Q: What is the target, and where does the design start?

A: The target is large ribosomal subunit protein bL17 from Corynebacterium, and the binder is a 69-residue minibinder.

Target: MPKPKKGPRLGGSASHQKKILSNLAAQLIEHGAIKTTDTKAKLLRPYVEKLITKAKAGTVADRRNVLKDVPNKEIVARLFNELAPKFEGREGGYTRIVKLENRKGDNAPMSQISLILEPTVSTEASRAARAAASKQVEETTEEN

Starting design: SDDDLDADALFDRFAEEFIEYFKDNHGMDVEDFLDKIFAGGGNDEELDKFMEEMMDFWERFEKELEQDQ

Computed backbone of the complex, before any changes:
């Protein structure tokens, strides 16, 4: 009997566990929210937070490093080009975890992990000020 | 399929053992620890240490699997 029947006979369990985190991170980046087990959500959170921090810095070296973790150019492009700018007013805590009901089949504890893409209070004030200014200009033009 | 199930089950086992290990060694749940870090406005150095500790635990977990045969 060359090897026992334990799960990983593949070329290293570390490789498969990184693939699980990588796939979960890609799904989160693509969809903005995913549902998974509590344990996966807890370990995914710091992993994704590090990726977002690199995307905010936005250097070529950062993009290369993220591609090593998430080897999907389209997902990484979305992270760096679309999502990272939305986190500009935020200094960490880019994700939120909300407890869900346990999964019925195996009673697994479940959570939803989502990206926090809401504007900050400062950003909302700036947008409101610009919107008010635009309305004032339009009213002046109509009076003439 | 069968390979995906094996990898997923192994990850769950690793995650459960690491979370218990972390609570025992730090006196604080992983989720509470991370919430504290993020409430402080982000602490990249503490996140790096967390990830390193998780990777070190991962290596020991793999070593124990090989010894159990």
């Amino acid at each position: 009997m060359p090897k026992p029947k334990k799960g990983p006979r593949l070329g290293g369990s570390a490789s498969h566990q990184k693939k699980i985190l990588s796939n979960l991170a890609a799904q989160l980046i693509e969809h903005g929210a995913i549902k998974t087990t509590d344990t996966k959500a807890k370990l995914l959170r710091p992993y994704v937070e590090k990726l977002i921090t690199k995307a905010k810095a936005g250097t070529v070296a950062d993009r290369r490093n993220v591609l090593k973790d998430v080897p999907n150019k389209e997902i990484v492009a979305r992270l760096f080009n679309e999502l990272a700018p939305k986190f500009e007013g935020r200094e960490g805590g880019y994700t939120r975890i909300v407890k869900l009901e346990n999964r019925k089949g195996d009673n697994a504890p479940m959570s939803q992990i989502s990206l926090i893409l809401e504007p900050t209070v400062s950003t909302e004030a700036s947008r409101a000020a610009r919107a008010a200014a635009s309305k004032q200009v339009e009213e002046t033009t109509e009076e003439n | 399929s069968d390979d995906d199930l094996d990898a997923d089950a192994l990850f769950d086992r690793f995650a459960e053992e690491f979370i218990e290990y972390f609570k025992d060694n730090h006196g604080m749940d992983v989720e509470d620890f991370l919430d504290k870090i993020f409430a402080g406005g982000g602490n990249d150095e503490e996140l790096d240490k967390f990830m390193e500790e998780m990777m070190d635990f991962w290596e020991r977990f793999e070593k124990e699997l090989e010894q159990d045969q």

All structures and effects here are computed, judged by how a model rates the interface, with nothing measured in a lab.

Q: How does the binder sit?

A: It uses three helices. From the first, Phe11 rests against target Gln17, Ile20, Leu21 and Lys40, while Phe14, Ala15 and Phe18 gather around target Leu43. The second lies along target Lys42, Arg45 and Pro46. The third reaches from target Lys50 to Ser13. Binder aspartates form salt bridges with target Lys40, Arg45 and Lys50. Each trial mutates the incumbent, the best design so far.

Q: What happens with leucine in place of Ala15 and tyrosine in place of Glu66?

A: The pair is predicted to weaken binding greatly, and no reliable pose emerges. Ala15 sits against target Thr39 and Leu43, whereas Glu66 has no lasting contact. Crowding by leucine is the likelier cause, though it is not isolated.

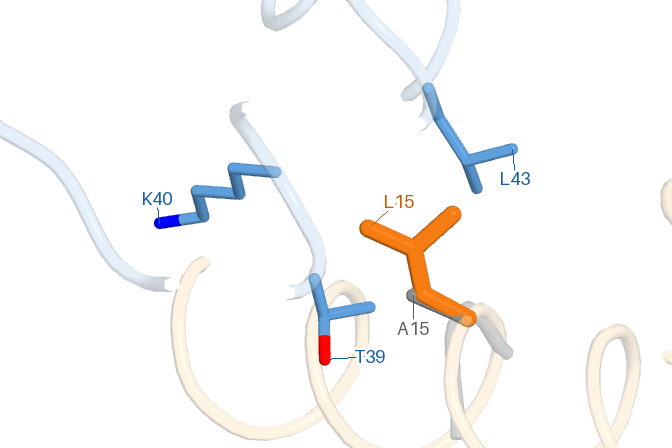
Leucine in place of Ala15 near target Thr39, Lys40 and Leu43, with the old side chain gray, the new one orange and target residues blue. In every panel, a dashed line is a polar contact in that particular model; the text counts only contacts that most of the models share.

Q: And methionine in place of Leu10, with serine in place of Glu31?

A: Predicted binding is about the same, although the pose shifts. Binder position 10 stays clear of the target. Glu31 leans on target Lys42, while serine only grazes Lys42 and Arg45, so that glutamate seems dispensable.

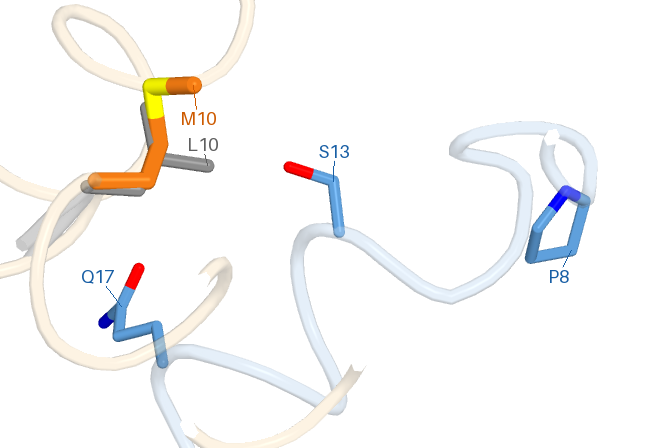
Methionine in place of binder Leu10, with target Pro8, Ser13 and Gln17.

Q: What about valine in place of Leu10 and isoleucine in place of Phe11?

A: This is predicted to impair binding, leaving the pose uncertain. Binder Leu10 has no contact to lose, but Phe11 spans target Gln17, Ile20, Leu21 and Lys40. Isoleucine may be too short to cover that patch, and both new side chains branch near the backbone, which suits helices less well.

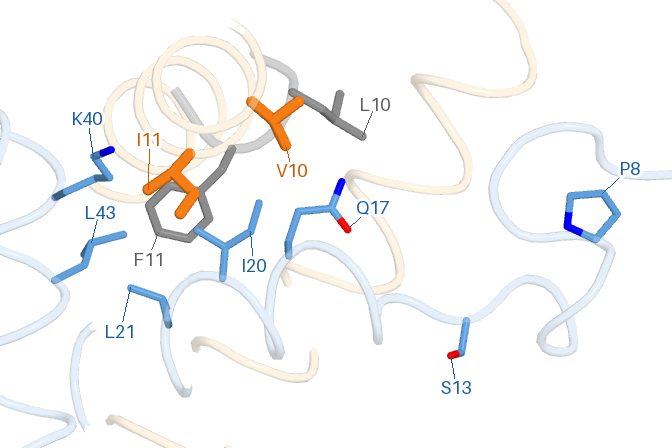
Isoleucine in place of Phe11 and valine in place of binder Leu10, with target Gln17, Ile20, Leu21 and Lys40.

Q: Suppose there is tryptophan in place of Ala7 and aspartate in place of Glu31?

A: Together they are predicted to strengthen binding, and this becomes the incumbent. Ala7 touches only target His16, while the broad tryptophan ring also reaches Ser13. Asp31 keeps the contact with target Lys42 and forms salt bridges to both Lys42 and Arg45. Binder Trp58 also gains a hydrogen bond to target Ser13. Either mutation could contribute.

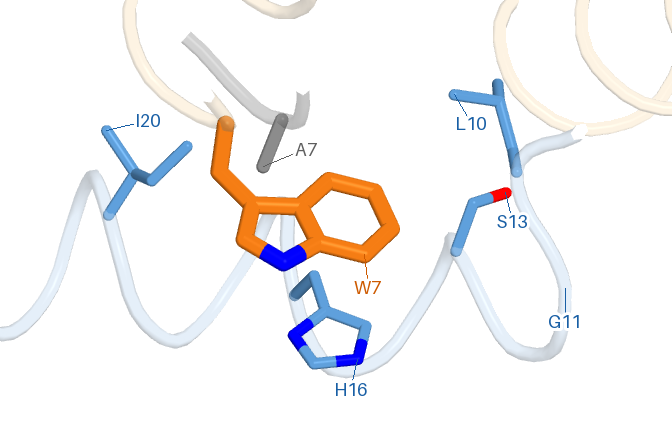
Tryptophan in place of Ala7, with target Ser13, His16 and Ile20.

Q: How do alanine in place of Trp7, tryptophan in place of Phe38 and arginine in place of Glu64 fare?

A: They are predicted to weaken binding. The pose moves, and Ala7 merely brushes target Ile20, giving up Ser13 and His16. Trp38 keeps target Glu49 and Gly93, trading Arg45 for Gly92. Binder position 64 stays out of contact. The lost ring at position 7 plausibly matters, but Trp38 may share the cost.

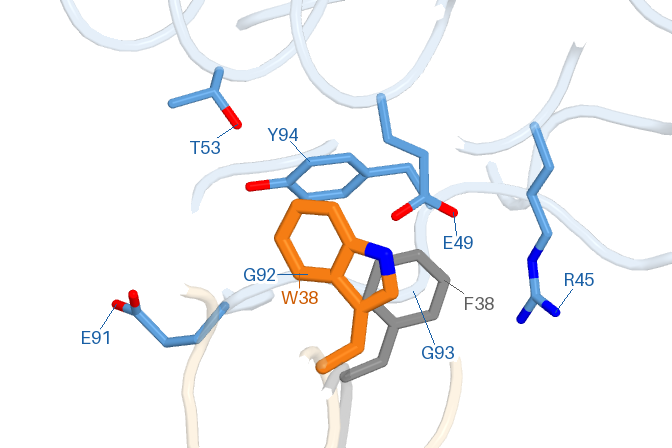
Tryptophan in place of Phe38, with target Arg45, Glu49, Gly92 and Gly93.

Q: What of valine in place of Leu5 and alanine in place of Met54?

A: The prediction hardly moves. Leu5, in a loop, loses a faint touch on target Arg9 and Leu10. Alanine cannot reach target Leu43 as Met54 does, but other binder residues may cover it sufficiently.

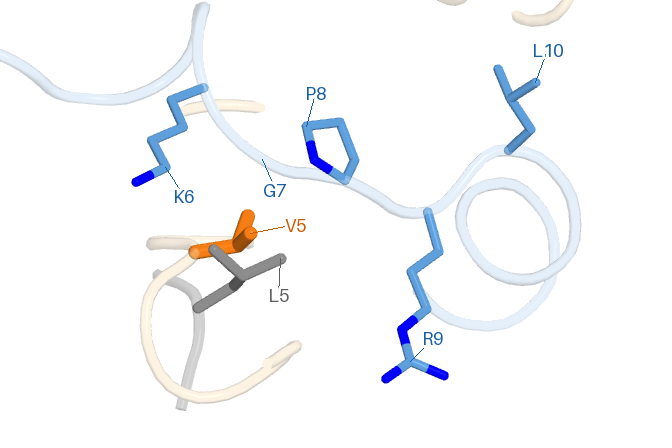
Valine in place of Leu5, with target Pro8, Arg9 and Leu10.

Q: And glutamate in place of Asp31, with lysine in place of Glu62?

A: Binding is predicted to be essentially unchanged. Glu31 still touches target Lys42 but lacks the aspartate's salt bridges. Lys62 exchanges a hydrogen bond to target Ser13 for packing against Leu10 and Ser13. Unless these effects cancel, Trp7 probably supplies more of the earlier gain than Asp31.

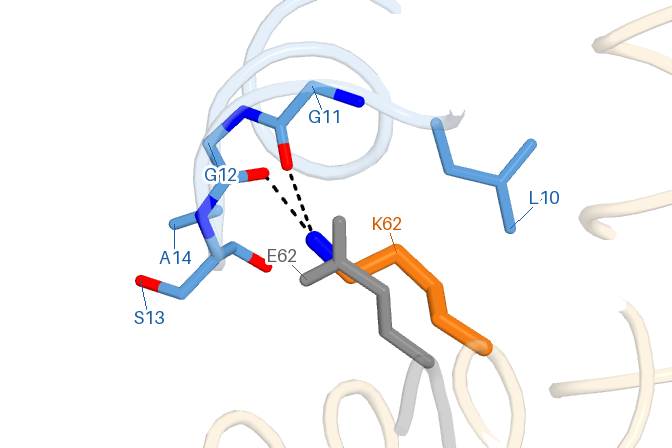
Lysine in place of Glu62, with target Leu10, Ser13 and Ala14.

Q: What does glycine in place of Trp7 do alongside alanine in place of Glu66?

A: The combination is predicted to impair binding. Gly7 scarcely meets target His16 and Ile20, and binder Trp58 and Glu62 lose their hydrogen bonds to target Ser13. Ala66 gains a contact with target Leu10, apparently too little to compensate. Glycine may also loosen the first helix.

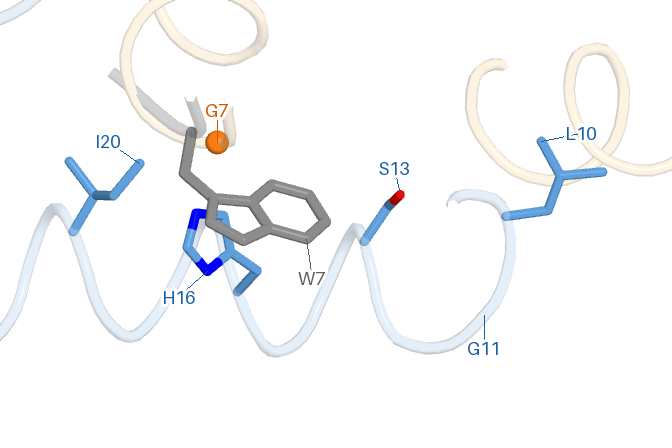
Glycine in place of Trp7, with target Ser13, His16 and Ile20.

Q: What about alanine in place of Phe18, asparagine in place of Asp29 and lysine in place of Arg60?

A: This trial is predicted to weaken binding sharply. Ala18 no longer reaches target Leu43, and neutral Asn29 loses the incumbent's salt bridge to target Lys42. Binder position 60 contacts nothing either way. Removing a large ring could hollow out both the interface and the binder's core, though the lost charge may count too.

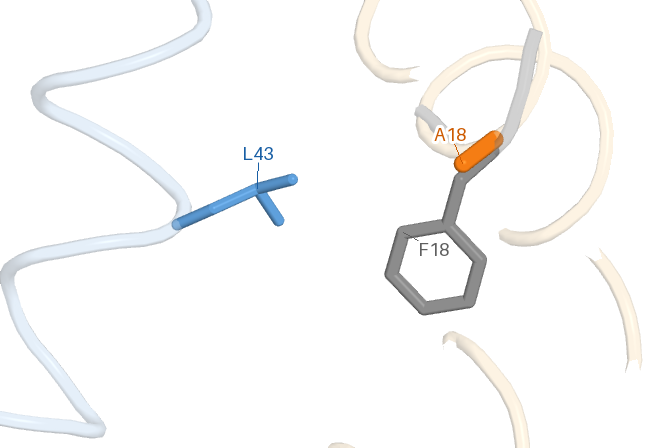
Alanine in place of Phe18, with target Leu43.

Q: Next, tyrosine in place of Asp2, glutamate in place of Asp29 and serine in place of Glu62?

A: No real change in binding is predicted. Binder position 2 stays free, and Ser62 loses the hydrogen bond to target Ser13. Glu29 also drops the bridge to target Lys42, which points toward Phe18 as the larger loss in the previous trial.

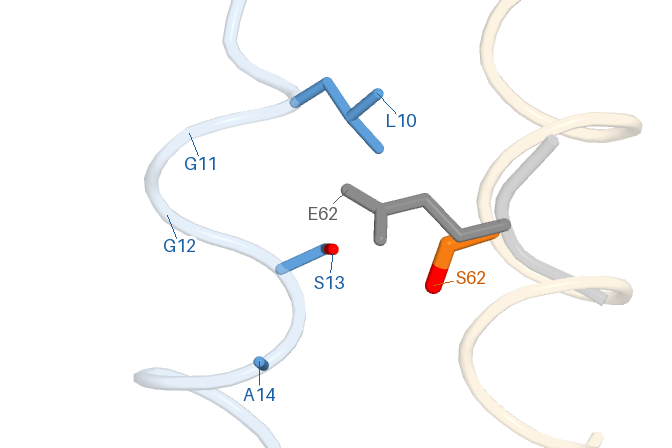
Serine in place of Glu62, with target Leu10, Ser13 and Ala14.

Q: And glutamate in place of Asp2, with isoleucine in place of Glu66?

A: Predicted binding stays level. Both positions lie near the binder's ends and make no lasting target contact before or after.

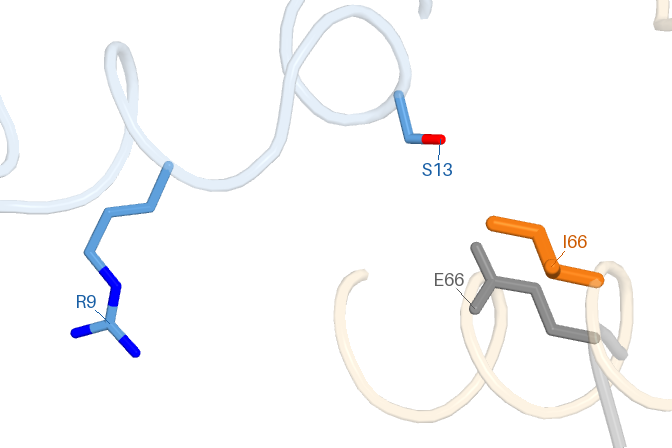
Isoleucine in place of Glu66, with target Arg9 and Ser13.

Q: What follows from valine in place of Asp12, glutamate in place of Ala15 and aspartate in place of Trp58?

A: These are predicted to impair binding severely, with no dependable pose. In the incumbent, Asp12 hydrogen-bonds to target Thr37 and Thr39 and pairs with Lys40, while Trp58 covers target Ser13, Ala14 and Gln17. Valine cannot make those polar bonds, aspartate lacks the ring, and Glu15 would push a charge against target Leu43. Any of these could be responsible.

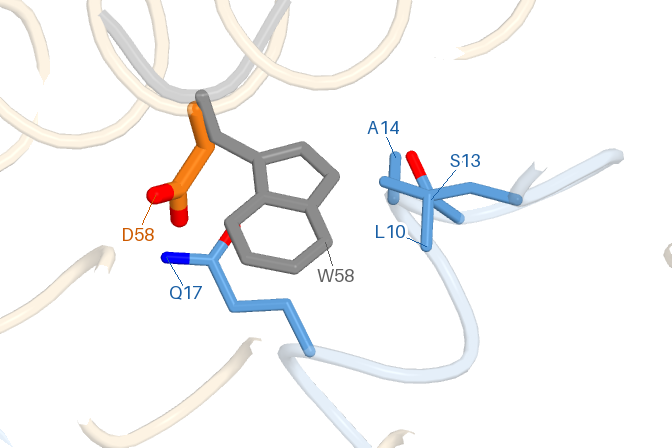
Aspartate in place of Trp58, laid onto the incumbent's pose, with target Ser13, Ala14 and Gln17.

Q: What about histidine in place of Phe11, glutamine in place of Glu16 and asparagine in place of Glu64?

A: The set is predicted to weaken binding markedly. His11 gains a hydrogen bond to target Gln17 but loses Leu21 and Leu43. Binder position 16 still skims target Thr39, and position 64 stays free. A smaller, polar ring probably suits this greasy patch poorly.

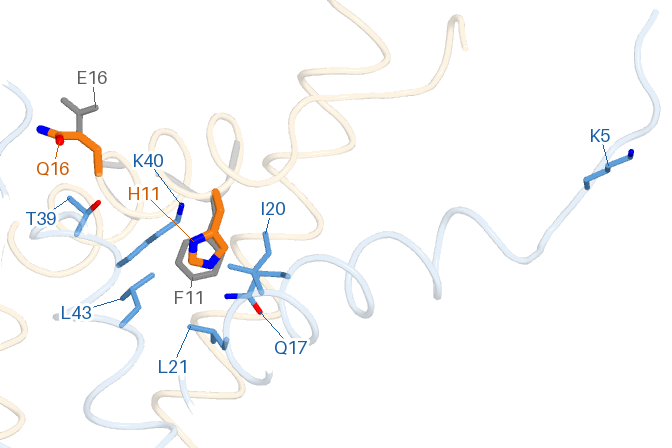
Histidine in place of Phe11 and glutamine in place of Glu16, with target Gln17, Leu21, Thr39 and Leu43.

Q: And tyrosine in place of Arg13, with isoleucine in place of Glu17?

A: The predicted effect is negligible. Neither binder position engages the target, before or after. Binder Trp58 loses its side-chain hydrogen bond to target Ser13 without evident cost.

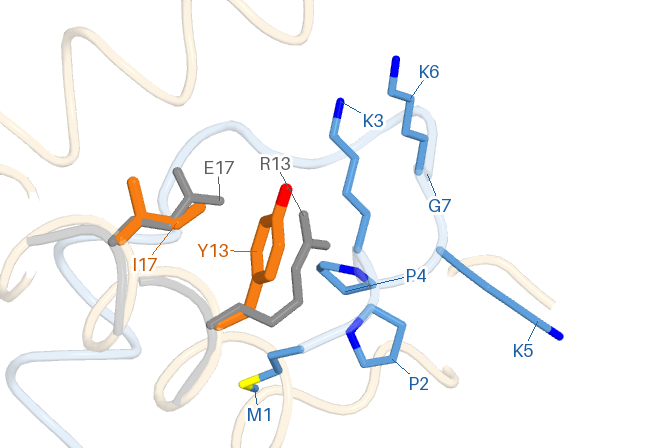
Tyrosine in place of binder Arg13 and isoleucine in place of binder Glu17, with target Met1 through Gly7.

Q: How about leucine in place of Asp2, arginine in place of Met55 and methionine in place of Glu62?

A: They are predicted to improve binding, and all three pass into the new incumbent. Leu2 just reaches target Arg9. Met55 lies against target Gln17 and Lys18, whereas arginine only brushes Gln17. Met62 keeps packing against target Ser13 without the hydrogen bond. These contacts do not explain the gain.

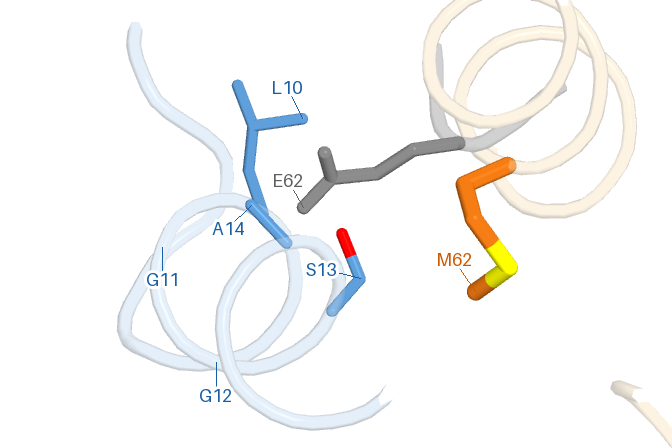
Methionine in place of Glu62, with target Leu10, Ser13 and Ala14.

Q: What happens with phenylalanine in place of Ala15 and aspartate in place of Gly41?

A: This is predicted to impair binding heavily, and no trustworthy pose is found. Ala15 fits against target Thr39 and Leu43, likely leaving no room for a ring. However, Asp41 could also strain its loop or repel target Glu91, which the glycine grazes.

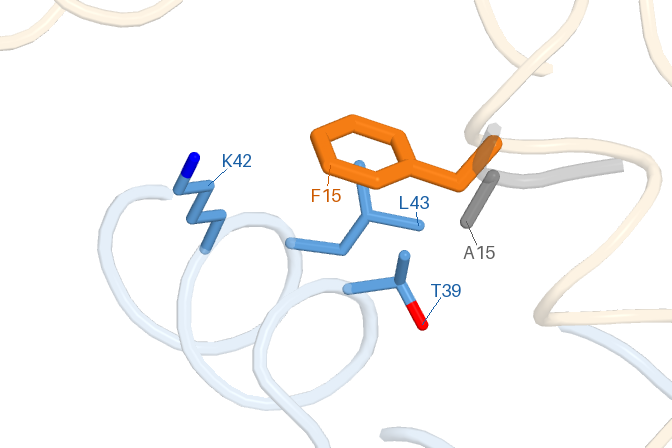
Phenylalanine in place of Ala15, with target Thr39, Lys42 and Leu43.

Q: And glycine in place of Trp7, with tyrosine in place of Phe38?

A: The two are predicted to weaken binding greatly. Gly7 gives up packing on target Ser13 and His16, plus a hydrogen bond to His16. Tyr38 keeps the phenylalanine's contacts with target Arg45, Glu49, Gly92 and Gly93. Losing tryptophan fits the earlier declines, though the added hydroxyl may carry its own cost.

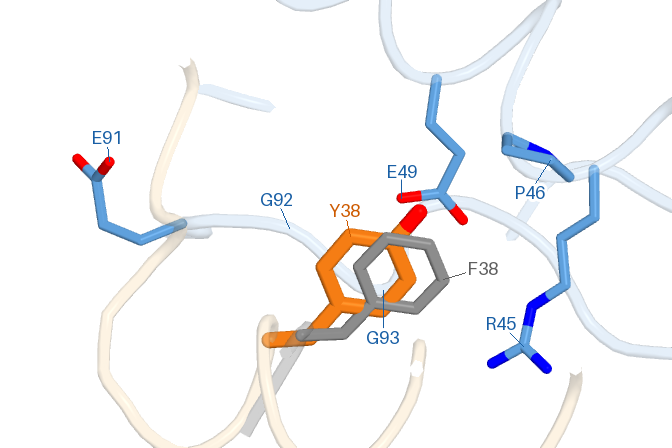
Tyrosine in place of Phe38, with target Arg45, Glu49, Gly92 and Gly93.

Q: What about isoleucine in place of Phe50 and leucine in place of Met51?

A: The pair is predicted to strengthen binding and becomes the incumbent. Ile50 keeps the contact with target Pro46, while Leu51 retains target Pro46 and Tyr47 and adds Lys50. Binder Asp31 switches its salt bridge from target Lys42 to Arg45, and Asp29 pairs with Lys42. Branched aliphatic side chains may fit more snugly here, but neither earns the credit alone.

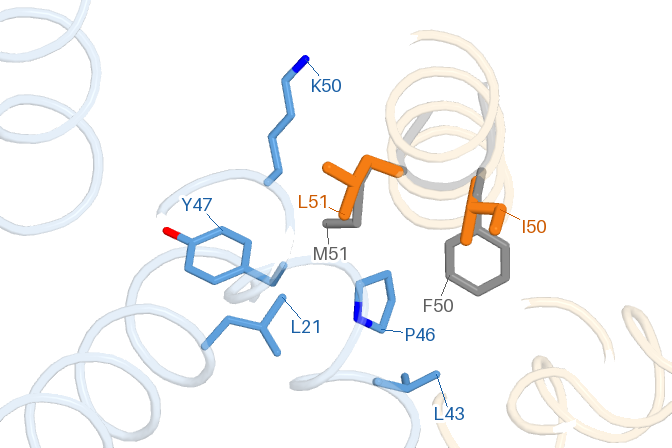
Isoleucine in place of Phe50 and leucine in place of Met51, with target Pro46, Tyr47 and Lys50.

Q: Which design is best overall?

A: That last incumbent, predicted to bind far better than the start and with a confidently modelled interface. It carries Leu2, Trp7, Asp31, Ile50, Leu51, Arg55 and Met62.

Final design: SLDDLDWDALFDRFAEEFIEYFKDNHGMDVDDFLDKIFAGGGNDEELDKILEEMRDFWERFMKELEQDQ

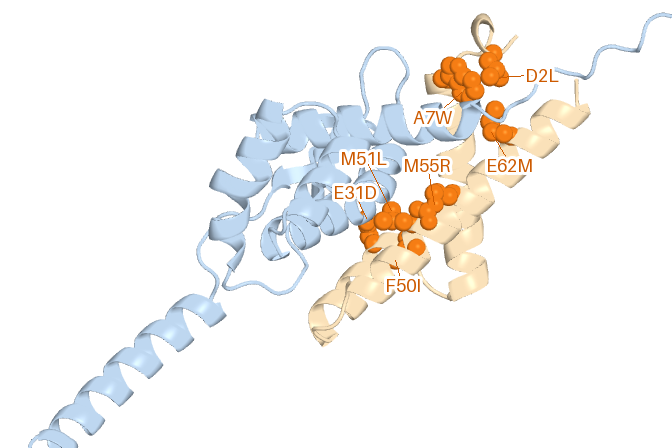
The final complex, with the target pale blue, the binder pale orange and side chains that differ from the start as orange spheres.

Q: So what does this target want from a binder?

A: The predictions favor hydrophobic packing edged with acidic side chains. On the binder, that means tryptophan at position 7 against target Ser13 and His16, phenylalanines at 11 and 18 around target Leu21 and Leu43, and a small alanine at 15. Branched aliphatic residues at binder positions 50 and 51 suit target Pro46 and Tyr47.

Binder Phe38, Trp58 and the aspartates facing target Lys40, Arg45 and Lys50 persist throughout, although their individual worth is untested. Binder positions 2 and 62 accept varied side chains.

The predictions disfavor shrinking the binder's rings at 7, 11 or 18, making 11 polar, or adding bulk or charge at 15. Each lesson is an inference, since every trial combines mutations.